The target, a bacterial sulfur relay protein of the TusE/DsrC/DsvC family: MPIATIAGVEIEVDEEGFILEPDKWTPEIGEELAKEVGSSPMDEERWKVVHALRSYYQEYGMVPPLRQITKVTGVDMKRLYELFPYGPGKGPAKIGGLTKPAGCV

The starting design, a 64-residue minibinder: SSLRKRLLFERMMNEIADRAYYEGDSKEEIEKLIKELEEMVDPEFREELEEFKEEVMEIVEENQ

This is the structural model for those sequences.
């Protein structure tokens, strides 16, 4: 498994750059990942989405469906695509140090 | 299983949304895909599909 250095931290990543050691995640790592996927700089709106995914993952052990993201955050589907050009679910999941979403969006 | 049906439904909705946003598919193409999804969807998903349709058609109209 490849090892990346992100925000000064050595972390195992998969072939797409998703981190494999979620306990090492920090907001600084999230910001570096956001630069990689076109969501930098992170603002309050982007962080709201990422933190909603992290909270859902903490509770349910999975990345939420896209429509659940829109309902919880109040950020509609079109806006999610604009904020996260890497993918409206995939982007915030990667930035948040979570696994790839089922269905790969 | 029920989980498998849910995941398939989500995957198909995500594909339609991606075609609307990234690929710029026409209104007619998106409506056809939604109709195909409607024909295969379990009744428990119908209300959610209608909400999804409204959301995706906003994307389509802004790309026109």
């Amino acid at each position: 498994m490849p090892i990346a250095t992100i925000a000064g931290v050595e972390i195992e990543v998969d072939e797409e750059g998703f981190i494999l050691e979620p306990d090492k995640w920090t907001p600084e790592i999230g910001e570096e990942l956001a630069k990689e996927v076109g969501s930098s700089p992170m603002d309050e709106e982007r962080w709201k989405v990422v933190h909603a995914l992290r909270s859902y993952y903490q509770e349910y052990g999975m990345v939420p469906p896209l429509r659940q993201i829109t309902k919880v955050t109040g950020v509609d589907m079109k806006r999610l695509y604009e904020l996260f050009p890497y993918g409206p679910g995939k982007g915030p999941a990667k930035i948040g140090g979570l696994t790839k979403p089922a269905g790969c969006v | 299983s029920s989980l498998r049906k849910r995941l398939l439904f989500e995957r198909m909705m995500n594909e339609i949304a991606d075609r609307a946003y990234y690929e710029g598919d026409s209104k007619e193409e998106i409506e056809k895909l939604i109709k195909e999804l409607e024909e295969m969807v379990d009744p428990e998903f119908r209300e959610e599909l209608e909400e999804f349709k409204e959301e995706v058609m906003e994307i389509v109209e802004e790309n026109q």

The site ran from the target's Pro65, Leu66 and Arg67, across a helical patch bearing Met77, Lys78 and Tyr81, to loops around Pro85 and Val105. Binder helix 1 lay along Pro65, Val105 and Tyr81, while helix 3 met Arg67, Lys71, Met77 and Lys78. All structures and binding effects described here were computed, not measured. Each step mutated the incumbent, the best binder so far, and was judged against it.

## Step 1: position 17

According to the prediction, Ala17 to Arg made the binder worse at holding the target. Ala17, on helix 1, had packed against the target's Tyr81, and the variant could not be placed with confidence. A long, charged side chain probably fitted poorly where a methyl group had sat. The starting design stayed.

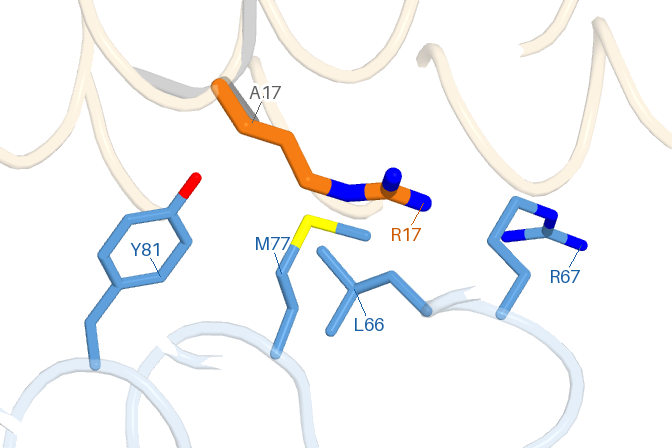
Ala17 to Arg, overlaid on the earlier pose near target Leu66, Arg67, Met77 and Tyr81, with the old side chain gray, the new one orange and target residues blue. In every panel, a dashed line is a polar contact in that particular model; a bond that most other predictions lack is treated as absent in the text.

## Step 2: position 51

Computed for Glu51 to Tyr: weaker binding. This helix 3 glutamate had formed salt bridges with the target's Arg67 and Lys71. No reliable pose emerged, but a neutral ring could not have supplied that charge pairing, a likely reason for the loss. The mutation was dropped.

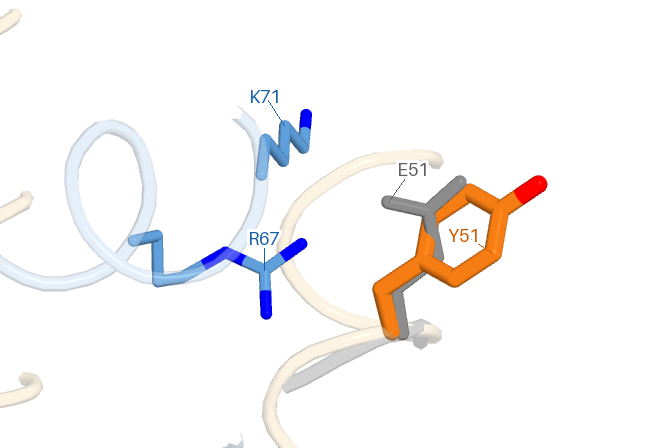
Glu51 to Tyr, overlaid on the earlier pose beside target Arg67 and Lys71.

## Step 3: position 48

Glu48 to His was predicted to be unfavorable. Glu48, also on helix 3, had lain against the target's Arg67 and formed a salt bridge with it. The variant's placement was uncertain, though histidine, mostly uncharged, would be a poor substitute for a carboxylate there. It was not kept.

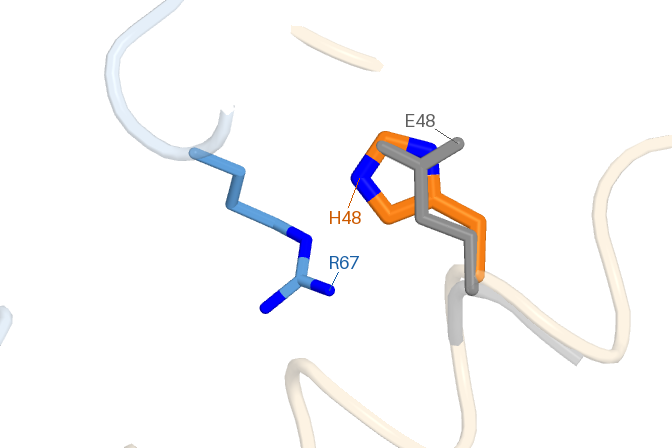
Glu48 to His, overlaid on the earlier pose beside target Arg67.

## Step 4: position 55

In the prediction, Glu55 to Tyr loosened the binder's hold. Glu55 had done double duty on helix 3, pairing with the target's Arg67 and packing against Met77. Tyrosine gave no trustworthy pose, and I suspect that extra nonpolar surface could not repay the lost charge. The incumbent stood.

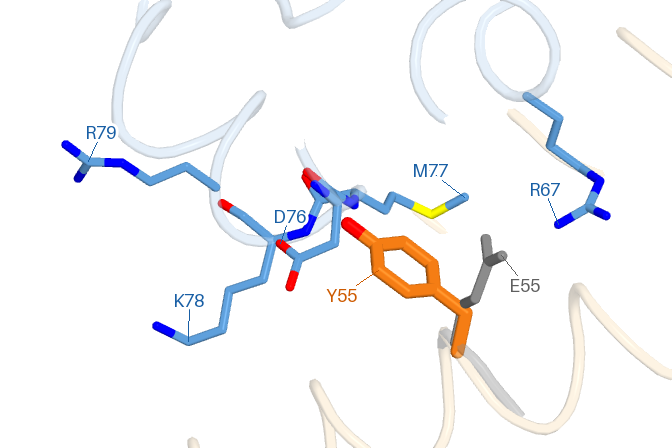
Glu55 to Tyr, overlaid on the earlier pose near target Arg67, Met77 and Lys78.

## Step 5: position 14

Computed for Asn14 to Glu: much tighter binding. Asn14, on helix 1, had rested on the target's Val105, whereas the glutamate only grazed Tyr81. Further along, the binder's Tyr22 gained a hydrogen bond to the backbone of target Gly87. Helix 1 may have seated better, although the glutamate's own contacts hardly explained so large a gain. This variant became the incumbent.

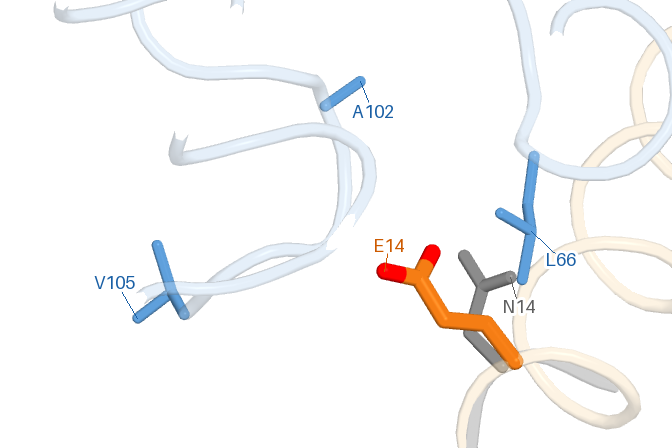
Asn14 to Glu, with target Leu66, Ala102 and Val105.

## Step 6: positions 21, 55 and 59

Tyr21 to Met, Glu55 to Ile and Ile59 to Phe were together predicted to be strongly unfavorable. The binder's Tyr21 had packed on target Tyr81, Glu55 had paired with Arg67, and Ile59 had nestled against Met77, Lys78 and Tyr81. With no dependable pose, the lost ring, the lost charge and the added bulk all remained suspects. None was kept.

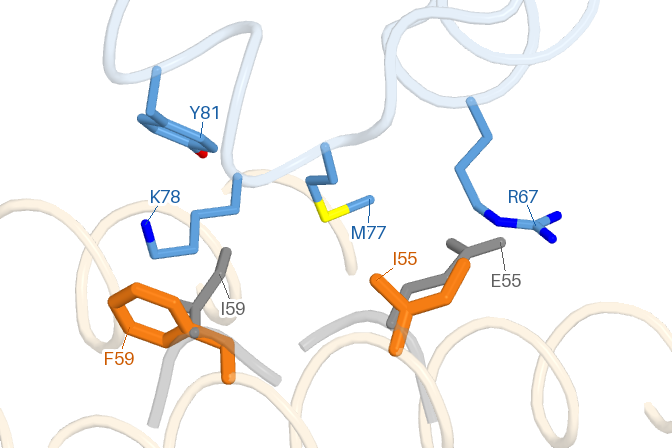
Glu55 to Ile and Ile59 to Phe, overlaid on the earlier pose near target Arg67, Met77, Lys78 and Tyr81.

## Step 7: positions 5, 41 and 48

According to the prediction, Lys5 to Glu, Val41 to Ile and Glu48 to Asp improved the binder's hold. Positions 5, in helix 1, and 41, in a loop, made no steady target contact before or after. At 48, the salt bridge to the target's Arg67 dwindled to a glancing touch, although the negative charge remained nearby. These contacts did not account for the gain. All three mutations were carried forward.

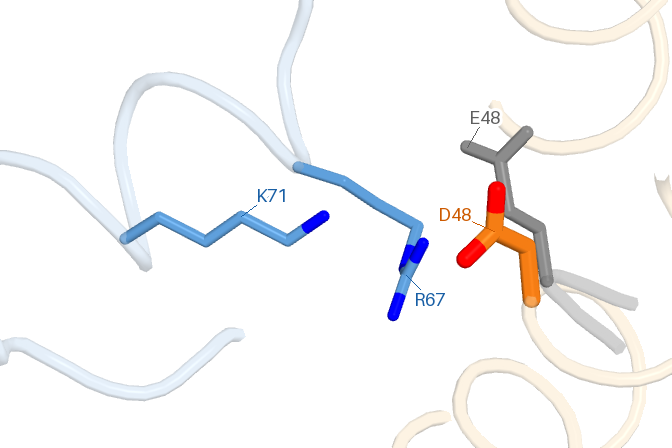
Glu48 to Asp, with target Arg67 and Lys71.

## Step 8: positions 11, 46 and 58

Computed for Arg11 to Val, Arg46 to Tyr and Glu58 to Lys: weaker binding. Valine packed on the target's Gly103, which Arg11 had only brushed. Lys58 removed a like-charge approach to target Asp76 but made only faint contact with it and with Lys78, itself positive. Position 46 stayed clear of the target. The local changes looked harmless enough and left the loss unexplained. The set was discarded.

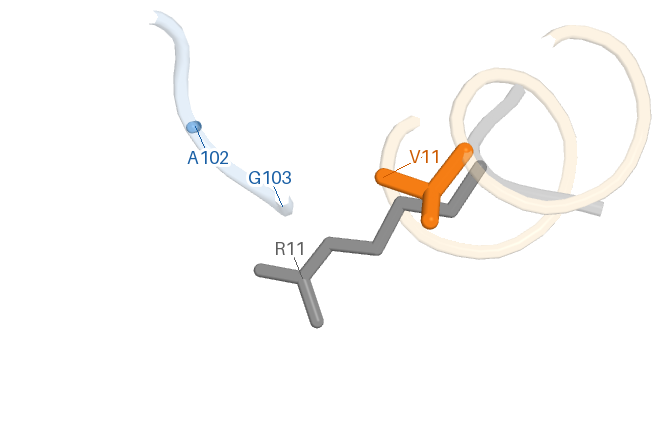
Arg11 to Val, with target Ala102 and Gly103.

## Step 9: positions 17, 18 and 52

Ala17 to Leu, Asp18 to Ser and Phe52 to Trp came out strongly unfavorable in the prediction. The binder's Ala17 had packed on target Tyr81, Asp18 had hydrogen-bonded to that tyrosine, and Phe52 had lain against Arg67 and Met77. The variant had no convincing pose. Crowding at 17 or 52 was plausible, as was lost hydrogen bonding at 18. The incumbent remained.

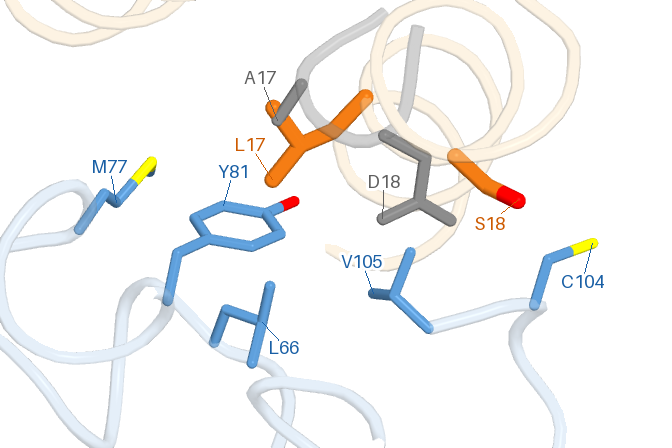
Ala17 to Leu and Asp18 to Ser, overlaid on the earlier pose near target Leu66, Met77, Tyr81 and Val105.

## Step 10: positions 24, 42 and 46

In the prediction, Gly24 to Lys, Asp42 to Lys and Arg46 to Tyr made the binder better at holding the target. Neither the loop positions 24 and 42 nor position 46 on helix 3 touched the target consistently, before or after. Any benefit was presumably indirect, through the binder's fold or overall charge. This became the incumbent, in whose model Glu14 hydrogen-bonded to the backbone of target Leu66, Asp48 formed a salt bridge with Arg67, and Arg11 packed on Gly103.

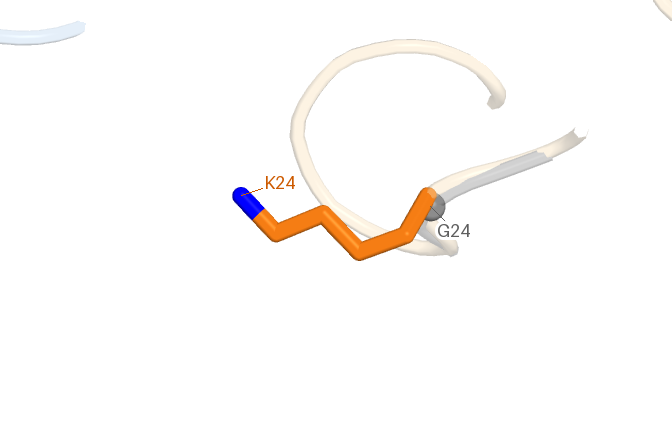
Gly24 to Lys, with no target residue close enough to be drawn.

## Step 11: positions 4, 11 and 27

Computed for Arg4 to Ala, Arg11 to Leu and Lys27 to Glu: weaker binding. Arg11's packing on the target's Gly103 gave way to a light touch on Ala102 and Gly103. Positions 4 and 27, in helices 1 and 2, stayed off the interface. Position 11 was the visible change, but all three mutations removed positive charge, and this step could not separate them. They were dropped.

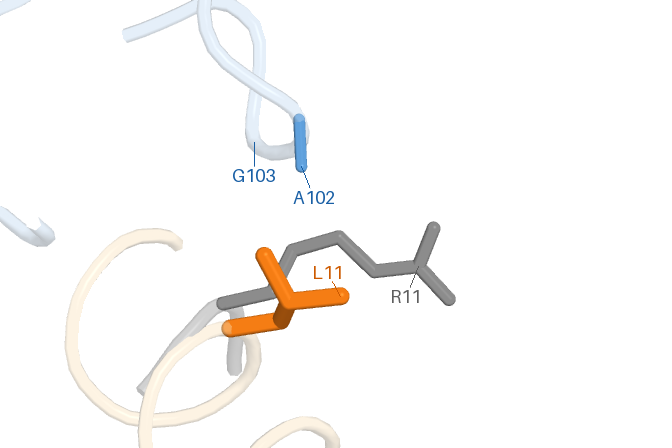
Arg11 to Leu, with target Ala102 and Gly103.

## Step 12: positions 14, 51 and 58

Glu14 to Ile, Glu51 to Ile and Glu58 to Lys were predicted to be highly unfavorable, and the complex could not be modelled with confidence. Isoleucine side chains could reproduce neither Glu14's hydrogen bond to the target's Leu66 backbone nor Glu51's salt bridge to Arg67. Those losses probably outweighed any relief of the repulsion between Glu58 and target Asp76. Nothing was retained.

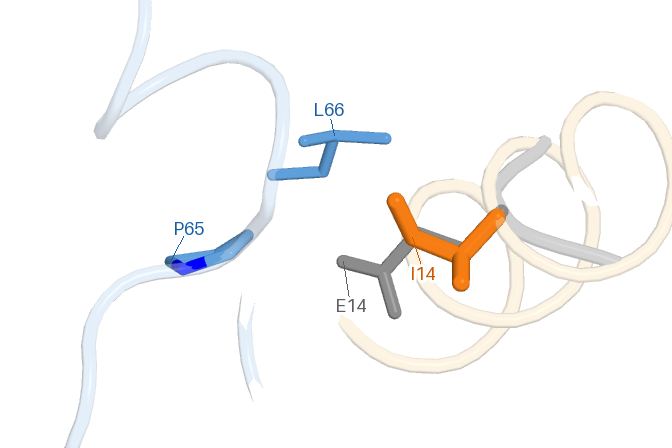
Glu14 to Ile, overlaid on the earlier pose beside target Pro65 and Leu66.

## Step 13: positions 11, 21 and 62

According to the prediction, Arg11 to Leu, Tyr21 to Lys and Glu62 to Gly left the binder far worse at holding the target. The original side chains had packed on the target's Gly103, Tyr81 and Lys78, respectively, and the new pose was unresolved. Lysine offered no ring to Tyr81, and glycine removed a side chain while possibly fraying the end of helix 3. The incumbent was kept.

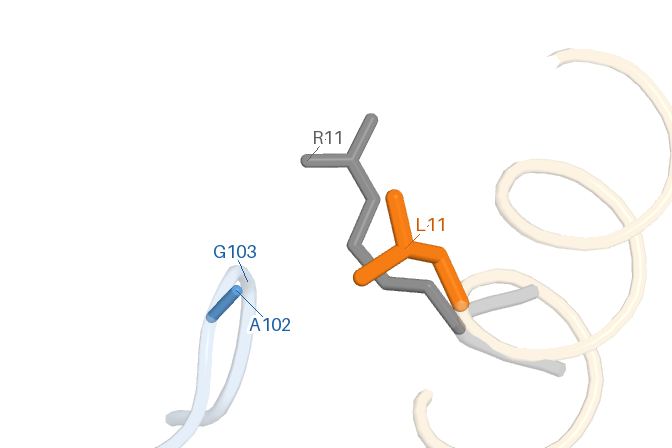
Arg11 to Leu, overlaid on the earlier pose beside target Ala102 and Gly103.

## Step 14: position 21

Computed for Tyr21 to Trp: essentially unaltered binding. The indole preserved the packing on the target's Tyr81 and also reached Glu82. This part of helix 1 seemed to have room for a larger aromatic ring, though the added contact brought no clear benefit. Tyr21 stayed.

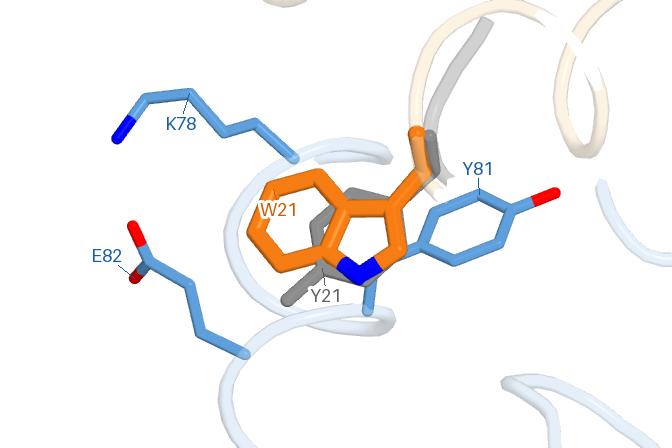
Tyr21 to Trp, with target Lys78, Tyr81 and Glu82.

## Step 15: positions 10, 11 and 55

Glu10 to Ala, Arg11 to Gln and Glu55 to Lys were strongly unfavorable by prediction. The binder's Glu10 and Arg11 had packed on target Pro65 and Gly103, while Glu55 had engaged Arg67 and Met77. No secure pose was found. Putting a positive charge beside Arg67 was my chief suspect, but the shortened helix 1 side chains could also have contributed. The set was rejected.

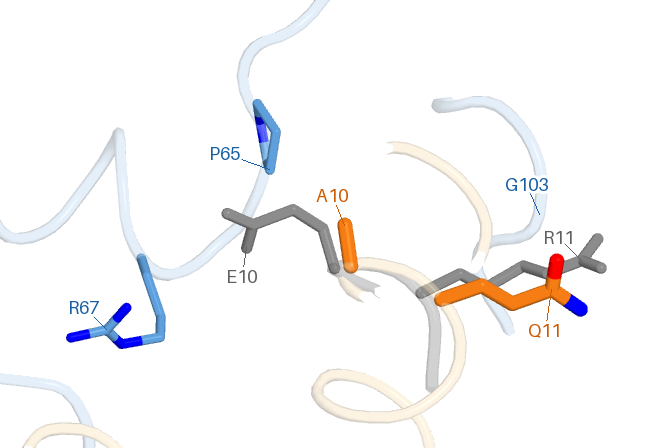
Arg11 to Gln and Glu10 to Ala, overlaid on the earlier pose near target Pro65, Arg67 and Gly103.

## Step 16: position 53

In the prediction, Lys53 to Arg made the binder no better or worse to any clear degree. Neither side chain at this helix 3 position made lasting contact with the target, and the charge was conserved, so little change was unsurprising. Lys53 was retained.

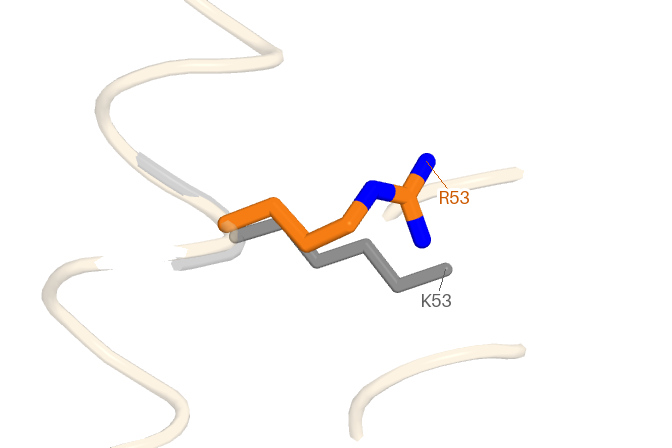
Lys53 to Arg, with no target residue near enough to appear.

## Step 17: position 11

Computed for Arg11 to Leu on its own: weaker binding. As in step 11, leucine only skimmed the target's Ala102 and Gly103, where arginine had packed on Gly103. New packing between the binder's Asp18 and target Val105 did not compensate. Arginine's reach or charge probably suited this backbone-rich loop better than a branched hydrocarbon did. Arg11 stayed.

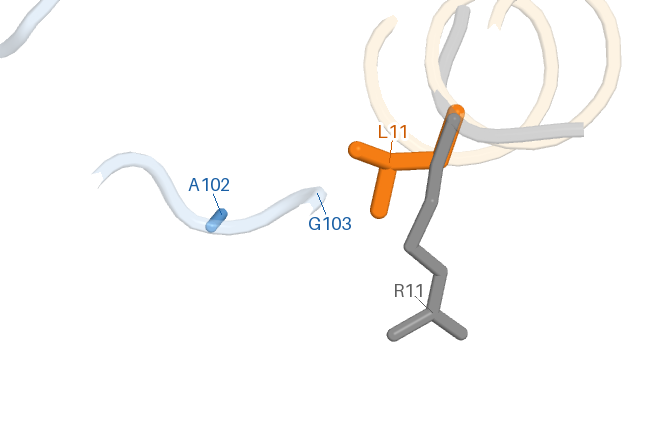
Arg11 to Leu, shown beside target Ala102 and Gly103.

## Step 18: positions 10, 11 and 52

Glu10 to Asp, Arg11 to Leu and Phe52 to Arg were predicted to be very unfavorable, with no credible pose. Leucine at 11 had cost less by itself, which implicated the other mutations too. Aspartate may have fallen short of the target's Pro65, and arginine replaced a ring packed on Arg67 and Met77 with a charge likely to repel Arg67. None was carried forward.

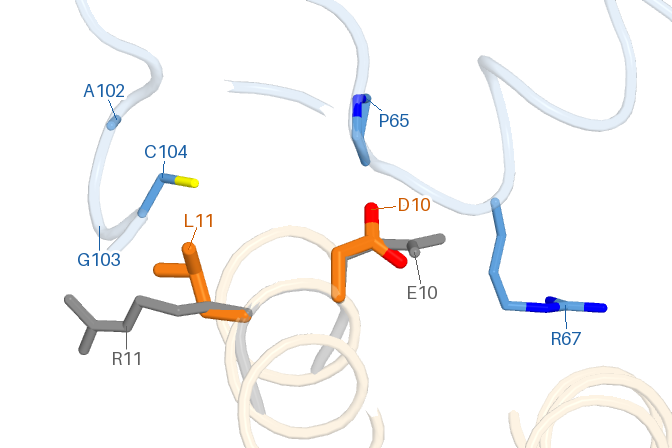
Arg11 to Leu and Glu10 to Asp, overlaid on the earlier pose near target Pro65, Arg67 and Gly103.

## Step 19: positions 14, 21 and 48

According to the prediction, Glu14 to Asp, Tyr21 to Phe and Asp48 to Glu weakened the binder's hold. Asp14 kept the hydrogen bond to the target's Leu66 backbone and packed on Pro65, Leu66 and Val105, while Phe21 still lay on Tyr81. Glu48, however, only grazed target Arg67 and Lys71, forfeiting the salt bridge, and the binder's Glu55 lost its packing on Met77. Helix 3 may have shifted, but no single mutation could be blamed. The incumbent stood.

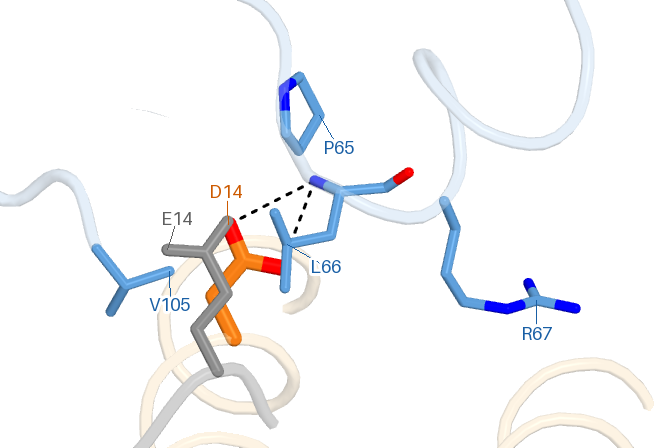
Glu14 to Asp, with target Pro65, Leu66, Arg67 and Val105.

## The resulting design

The best design overall came from step 10: SSLRERLLFERMMEEIADRAYYEKDSKEEIEKLIKELEEMIKPEFYEDLEEFKEEVMEIVEENQ

It carried Asn14 to Glu from step 5; Lys5 to Glu, Val41 to Ile and Glu48 to Asp from step 7; and Gly24 to Lys, Asp42 to Lys and Arg46 to Tyr from step 10. It was predicted to bind far better than the start, with a confidently modelled interface.

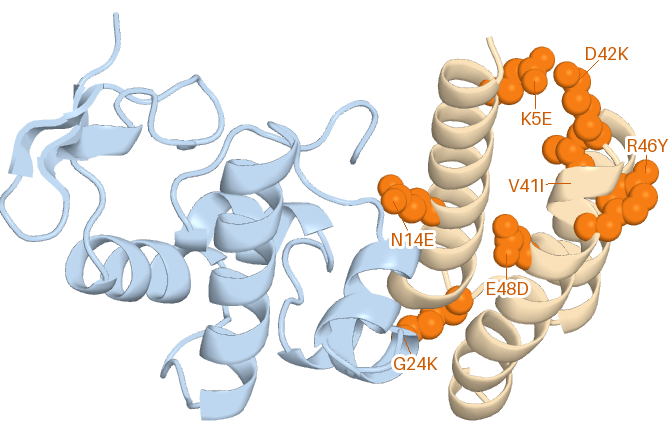
The whole final complex, with the target pale blue, the binder pale orange and side chains that differ from the start as orange spheres.

## What this target wanted

The predictions favored acidic side chains at binder positions 48, 51 and 55 around the target's Arg67, with Phe52 packed alongside and Ile59 covering Met77, Lys78 and Tyr81. On helix 1, they favored glutamate at 14, the only isolated mutation to bring a gain, which ultimately bonded to the target's Leu66 backbone. Target Tyr81 was best served by a small residue at binder position 17, a hydrogen-bonding aspartate at 18 and an aromatic at 21, either tyrosine or tryptophan. The binder's Tyr22, never mutated, bonded to the backbone of target Pro85 and Gly87, and arginine was preferred at 11, against Gly103.

The changes to avoid, on these predictions, were removing or reversing the negative charges around target Arg67, adding bulk at binder position 17, and putting leucine at 11. The case for keeping the binder's Glu10, Asp18, Phe52, Ile59 and Glu62 was less direct, resting on their modelled contacts and on steps that changed several residues at once.